# A nanobody against bacterial NIF3

The starting design was a 120-residue nanobody (VHH) that could not be placed with confidence on its target, the bacterial NGG1p interacting factor NIF3.

Target sequence: MSGSNKVKVWLTCPETHSEKLRMAIGDAGIGQIGNYSHCSFVTKGKGYFKPNNKADPHSGQKGKLEEVDEVVIEFVCEKEQIPLLKQIVEDNHPYEEVALDIFPLLNI

Starting binder: EVQLAESGGGLVEPGGSLRLSCAASGRTSSIRVMGWGRQAPGKQRELVATINAAGKIYYVDSVKGRFTISRDNAKNTVYLQMNSLKPEDTAVYYCNAKTYEALTGWEPSWGQGTQVTVSS

Computed backbone of the complex, before any changes:
């Protein structure tokens, strides 16, 4: 049984950049499961946030609740791939602040 | 099965250059992604550069513009040209391959590593 150091990645992305980001991740060899590559699960949703006084002017109006259409992208990544993943997200994600969460996985 | 053999490590002054090579042998037709990782003392091993079968290349920011990954498909060899080396580049550098076989699926392979030391 492989005792891989795999992690589950959960990130949000505007729908307009989802395909570009998913393809870049897969092209780098991230998201491989069994006999498949470029594996991910995408959930459509709405993101909510309220910019504070220090928020970038491009993120909407300070103190006003914003709603954006976005997706959650979930996939599996090896621990050694995490620094490369962060760079790929930075290079292909339109936002300065990205919801990018990484969860350890149990051995299976 | 794929075996990976690294070479080209050594001692170099800051600002210097080294070229690492990794020769793949065995079932090399199964290789889909190749790359280089490094492990500095006390740190986790991290991938810093990859190249896929279509030739698409990814780098971490700390090496962009200084390191260049390339591949010779005829020789099943991947290279890492390291320029403008800094003391923080000191690490054991490992060749990495991701292989695909129908019976076993996707698997990583790592070489034995080659030491790179950057010091004045």
């Amino acid at each position: 049984m492989s005792g891989s150091n795999k992690v589950k990645v959960w990130l949000t992305c505007p729908e307009t950049h989802s395909e570009k980001l998913r393809m870049a991740i897969g092209d780098a060899g991230i998201g491989q499961i069994g006999n498949y590559s470029h594996c991910s699960f995408v959930t459509k949703g709405k993101g909510y946030f309220k910019p504070n006084n220090k928020a970038d002017p491009h993120s909407g109006q300070k103190g006003k609740l914003e709603e954006v259409d976005e997706v959650v992208i979930e996939f599996v990544c090896e621990k050694e791939q995490i620094p490369l993943l962060k760079q790929i997200v930075e290079d292909n994600h339109p936002y300065e602040e990205v919801a990018l969460d990484i969860f350890p996985l149990l051995n299976i | 099965e794929v075996q990976l053999a690294e070479s080209g490590g050594g001692l170099v002054e800051p600002g210097g250059s080294l070229r690492l090579s990794c020769a793949a042998s065995g079932r090399t037709s199964s290789i889909r992604v190749m790359g280089w990782g490094r492990q500095a003392p006390g740190k986790q091993r991290e991938l810093v550069a990859t190249i896929n079968a279509a030739g698409k290349i990814y780098y971490v920011d700390s090496v962009k513009g200084r390191f260049t990954i390339s591949r010779d498909n005829a020789k099943n060899t991947v290279y890492l040209q390291m320029n403008s080396l800094k003391p923080e580049d000191t690490a054991v550098y490992y060749c990495n391959a991701k292989t695909y076989e129908a019976l076993t699926g996707w698997e990583p392979s790592w070489g034995q590593g080659t030491q790179v030391t950057v010091s004045s």

All structures and binding effects described here came from computation rather than measurement. Residues are numbered sequentially along each chain, not by an antibody scheme, and every substitution was in the binder.

## CDR2 and CDR3

Round 1 combined T50→N, N52→S and Y58→F in CDR2. In this model, the three appeared to leave the binder worse at binding the target. Neither design had a dependable pose, so no contacts explained the decline. The starting design remained the running best.

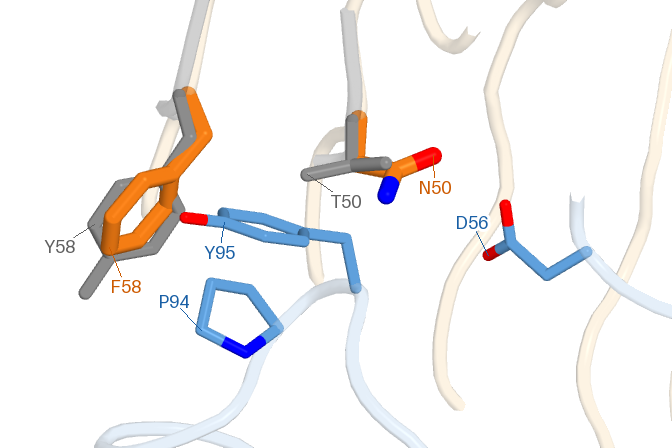
Y58→F and T50→N near target D56, P94 and Y95, with the old binder laid onto the new pose, old side chains gray, new ones orange and target residues blue. Only one of the repeated predictions is pictured each time, with dashes for its possible hydrogen bonds; the description keeps to bonds found in a majority of the models.

In round 2, Y58→F alone appeared beneficial to predicted binding. The binder now took a defined position, with F58 against the target's helical residues D27, A28, L84 and I88. Phenylalanine is tyrosine without the hydroxyl, and this largely nonpolar patch probably suited a ring with no polar tip to bury. F58 was carried forward, and its success suggested that the earlier loss involved one or both of its companion substitutions.

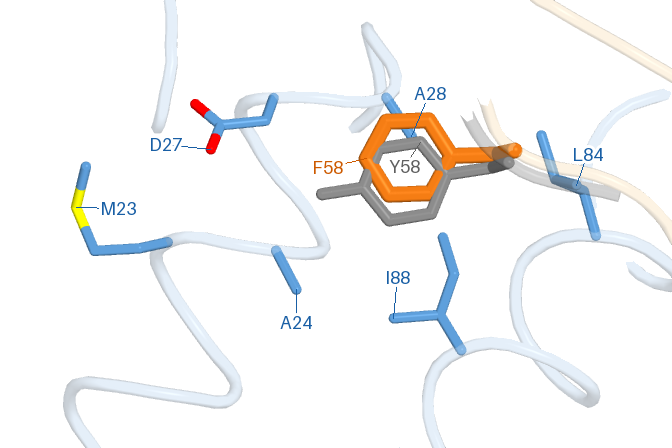
Y58→F beside target A24, D27, A28, L84 and I88.

Entry note, round 3: the Y100→K variant was predicted to bind far less tightly than the running best. In CDR3, Y100 had rested against target loop residue N35; with lysine, no reliable pose emerged. A flexible, charged chain may have been a poor replacement for a flat ring against that amide.

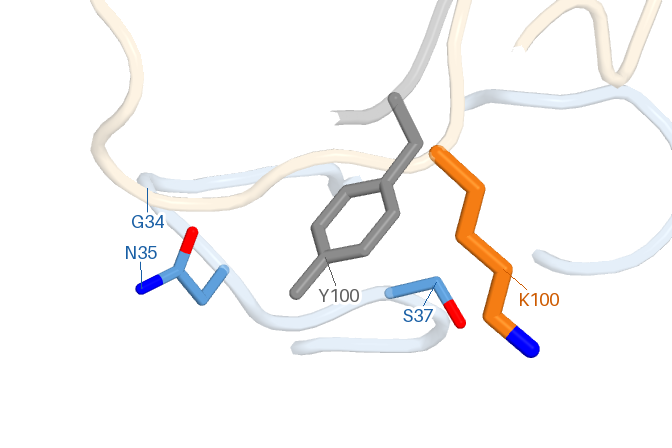
Y100→K laid onto the earlier pose, near target G34, N35 and S37.

Round 4 evaluated T50→F, F58→N and P108→L, and the result was a far looser predicted binder than the running best. T50 had lain against target L84, F58 had covered the helical patch, and P108 had grazed target E78. The variant could not be placed confidently. Trading the F58 ring for a small polar amide was a plausible cause, though the three effects could not be separated.

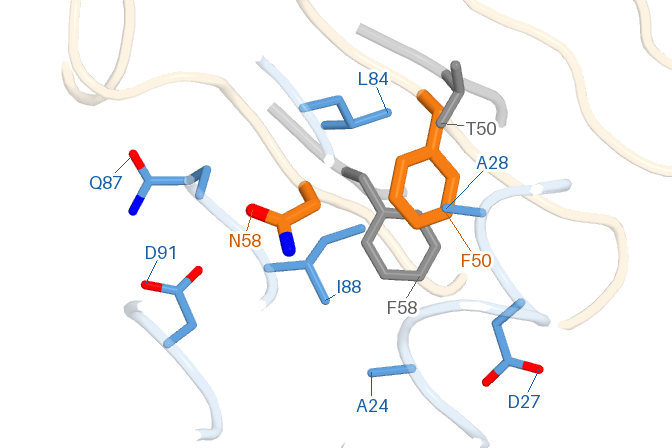
F58→N and T50→F with target D27, A28, L84 and I88.

In round 5, T50→R appeared to leave the modelled binder far worse at binding the target. Threonine's contact with target L84 gave way to an uncertain pose. A long, charged arginine probably fitted badly where a compact side chain had met a leucine.

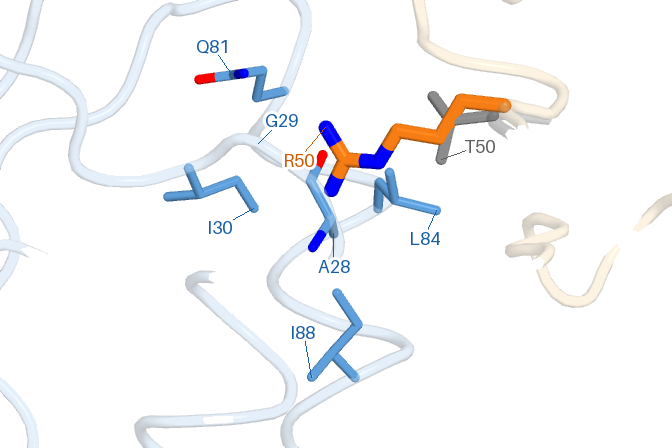
T50→R laid onto the earlier pose, near target A28, Q81 and L84.

In round 6, F58→R, A102→L and G105→I together appeared strongly detrimental to predicted binding. Beforehand, F58 had sat on the helices, A102 had brushed target N35, and the G105 backbone had hydrogen-bonded to that same asparagine. Afterwards there was no convincing placement. Charge on the nonpolar patch or added bulk beside the target loop could have been responsible.

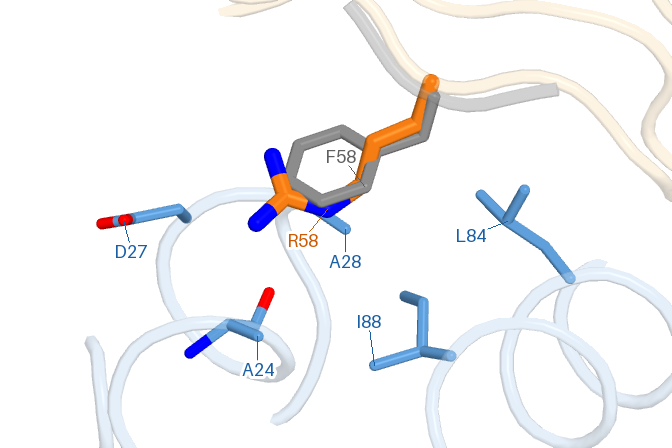
F58→R laid onto the earlier pose, near target D27, A28, L84 and I88.

## CDR1 and CDR3 along the target loop

Entry note, round 7: the V33→I variant was predicted to bind more tightly than the running best. In CDR1, V33 had made light contact with target A28 and G29. Isoleucine, one carbon larger, also reached target D27 and Q32. The contacts stayed light, but it may have filled a small gap. I33 was carried forward with F58.

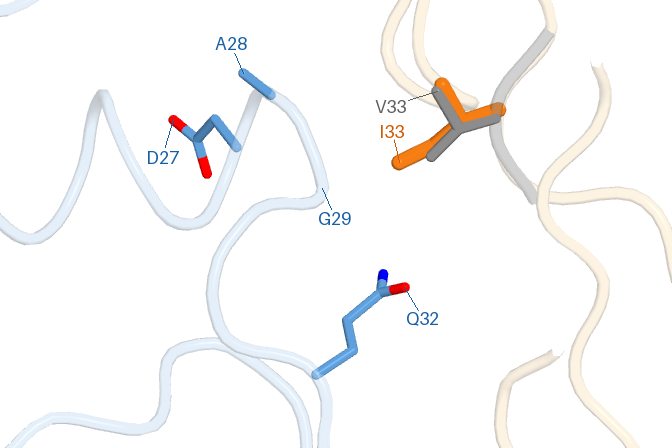
V33→I beside target D27, A28, G29 and Q32.

Round 8 evaluated K98→R, Y100→H and P108→S, and the result was a tighter predicted binder than the running best. R98 kept lysine's hydrogen bond to target Q32 and salt bridge with target E78, and added a hydrogen bond to the target G29 backbone. Arginine's broad guanidinium group is well shaped to serve several acceptors at once.

H100 hydrogen-bonded to target N35, where tyrosine had only packed, while S108 skimmed target E78 as proline had. The bond from the G105 backbone to target N35 was lost. The new hydrogen bonds may have outweighed that loss, but no single substitution could be credited. All three entered the running best.

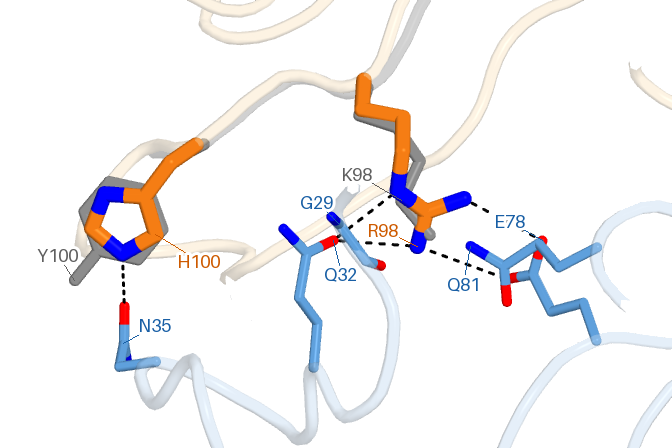
K98→R and Y100→H with target G29, Q32, N35 and E78.

In round 9, W106→R appeared to leave the modelled binder far worse at binding the target. W106 had spread across target Q32, N35, Y36 and S37. It had also made a backbone-to-backbone hydrogen bond with target G34 and a hydrogen bond to the target Y36 backbone. With arginine the pose became unreliable, suggesting that the broad, rigid indole helped hold CDR3 against this loop.

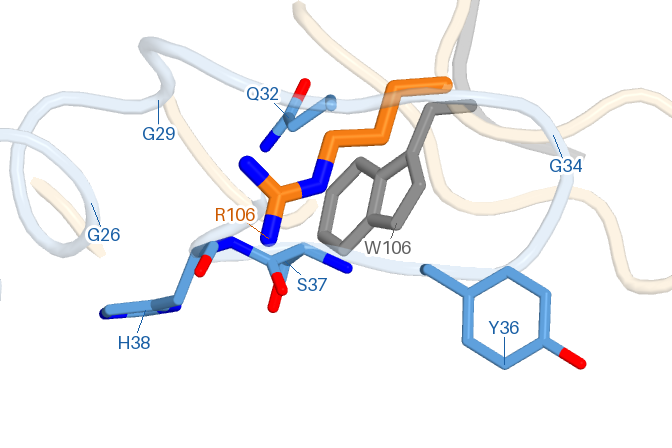
W106→R laid onto the earlier pose, near target Q32, G34, Y36 and S37.

In round 10, A102→T appeared inconsequential for predicted binding. Both residues hydrogen-bonded to target N35 through their backbone, which probably explained why a modest change of side chain mattered little. A102 was retained.

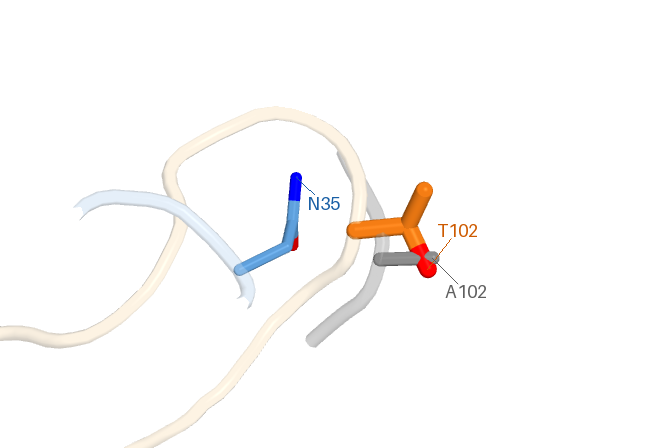
A102→T beside target N35.

Entry note, round 11: the S108→T variant was predicted to bind about as tightly as the running best. Threonine turned a glancing contact with target E78 into a hydrogen bond. Such a bond can merely replace one made with water, which may be why it brought no clear gain. S108 stayed.

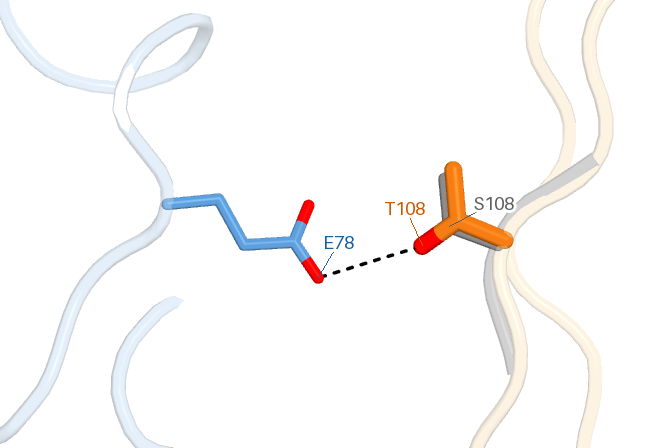
S108→T beside target E78.

Round 12 evaluated G105→I, and the result was a far looser predicted binder than the running best. Glycine had only brushed target G34 and N35, yet the variant had no dependable pose. Isoleucine may have crowded the target loop, or prevented a backbone shape needed to position the binder's neighbouring W106.

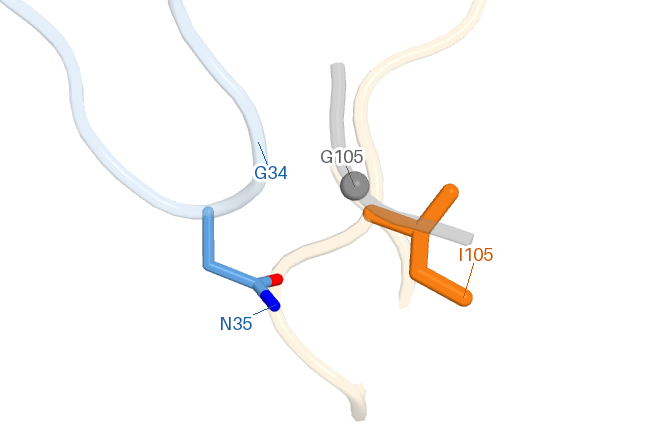
G105→I laid onto the earlier pose, near target G34 and N35.

## Around target E78 and the helices

In round 13, R98→L appeared to leave the modelled binder far worse at binding the target. Arginine had linked target G29, Q32 and E78, and with leucine the placement became uncertain. Leucine's side chain can form neither hydrogen bonds nor a salt bridge, so it probably left those polar partners unsatisfied.

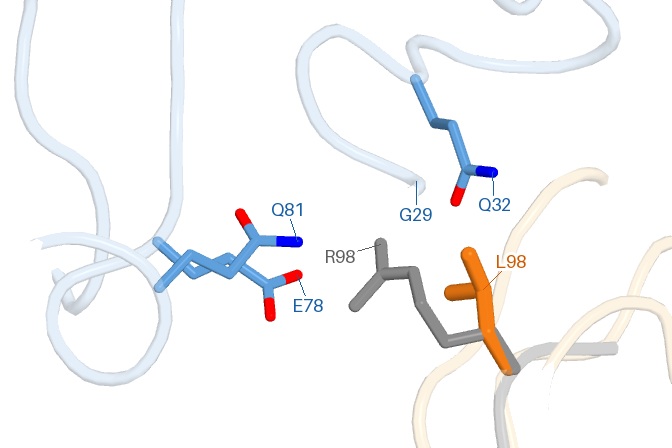
R98→L laid onto the earlier pose, near target G29, Q32 and E78.

In round 14, F58→R appeared detrimental to predicted binding. F58 had been nestled among target A24, D27, A28, L84 and I88. Arginine still lay against L84 and I88 and hydrogen-bonded to the A24 backbone, but gave up the other packing. Binder N52 also lost its hydrogen bond to the target D27 backbone, and binder K56 its packing and salt bridge with D27. The new bond apparently did not repay this wider disturbance of CDR2.

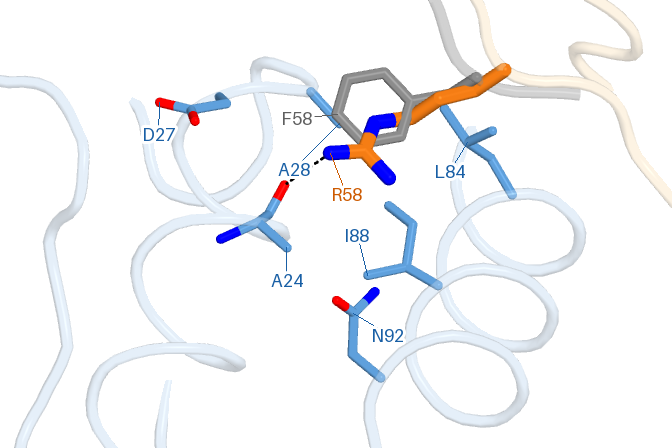
F58→R beside target A24, D27, A28, L84 and I88.

Entry note, round 15: the R98→I variant was predicted to bind far less tightly than the running best. Arginine's network with target G29, Q32 and E78 again gave way to an unreliable pose. Two differently branched hydrocarbons had now fared alike, pointing to a need for polar chemistry and reach here.

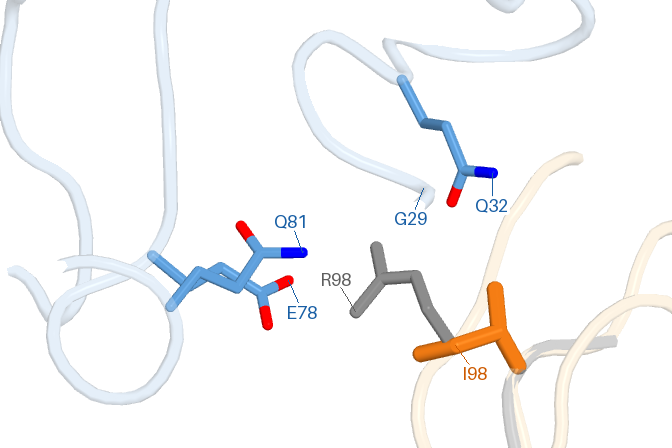
R98→I laid onto the earlier pose, near target G29, Q32 and E78.

Round 16 evaluated K56→V, and the result was about as tight a predicted binder as the running best. Lysine had leaned on target D27 and formed a salt bridge with it, whereas valine made no persistent target contact. That ion pair may have barely repaid the cost of shedding water and ordering a flexible chain. K56 was retained.

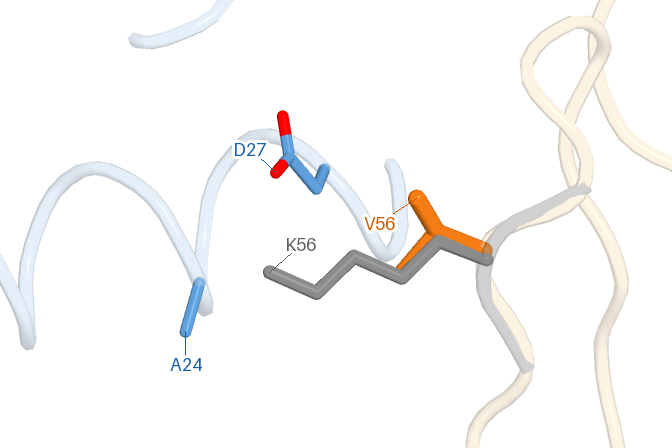
K56→V near target A24 and D27.

In round 17, Y59→V, R98→N and W106→L together appeared to leave the modelled binder far worse at binding the target. Y59 had only grazed target L84 and Q87, while R98 had held its polar network and W106 had covered the target loop. The variant had no trustworthy placement. Earlier single substitutions made positions 98 and 106 the likelier causes, though this round isolated neither.

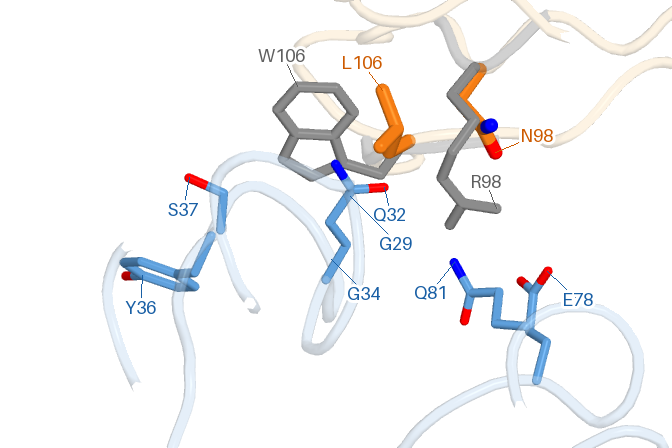
W106→L and R98→N laid onto the earlier pose, near target G29, Q32, Y36 and E78.

## The interface as a whole

The best design overall came from round 8 and carried V33→I, Y58→F, K98→R, Y100→H and P108→S. It was predicted to bind far better than the start, with moderate confidence in the interface.

Final binder: EVQLAESGGGLVEPGGSLRLSCAASGRTSSIRIMGWGRQAPGKQRELVATINAAGKIFYVDSVKGRFTISRDNAKNTVYLQMNSLKPEDTAVYYCNARTHEALTGWESSWGQGTQVTVSS

Its framework also met the target. Binder Q44 lay against target K79, R45 formed a salt bridge with target E80, and L47 and W110 packed against that same glutamate, L47 adding a backbone-to-backbone hydrogen bond. Binder E46 and V60 met target P83, the D61 backbone bonded to target Q87, and K64 paired with target D91. None of these positions was varied, so their importance remained untested.

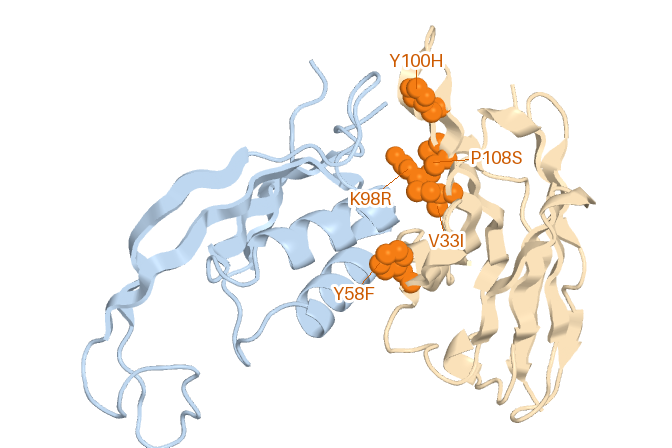
The whole final complex, with the target pale blue, the binder pale orange and side chains that differ from the start as orange spheres.

The predictions favored an interface carried by three binder positions: a nonpolar phenylalanine ring at 58 against the target helices, a long, positive hydrogen-bond donor at 98 facing target Q32 and E78, and tryptophan at 106 across the target loop, with glycine beside it at 105. They also favored isoleucine over valine at 33, and a ring, tyrosine or histidine, over lysine at 100.

They disfavored arginine at 50, 58 or 106, aliphatic side chains at 98, and isoleucine's bulk at 105. Positions 56, 102 and 108 tolerated the single substitutions tried, even when a salt bridge disappeared or a hydrogen bond formed. For this target, the predictions favored side chains that matched several neighbouring residues at once over isolated polar contacts.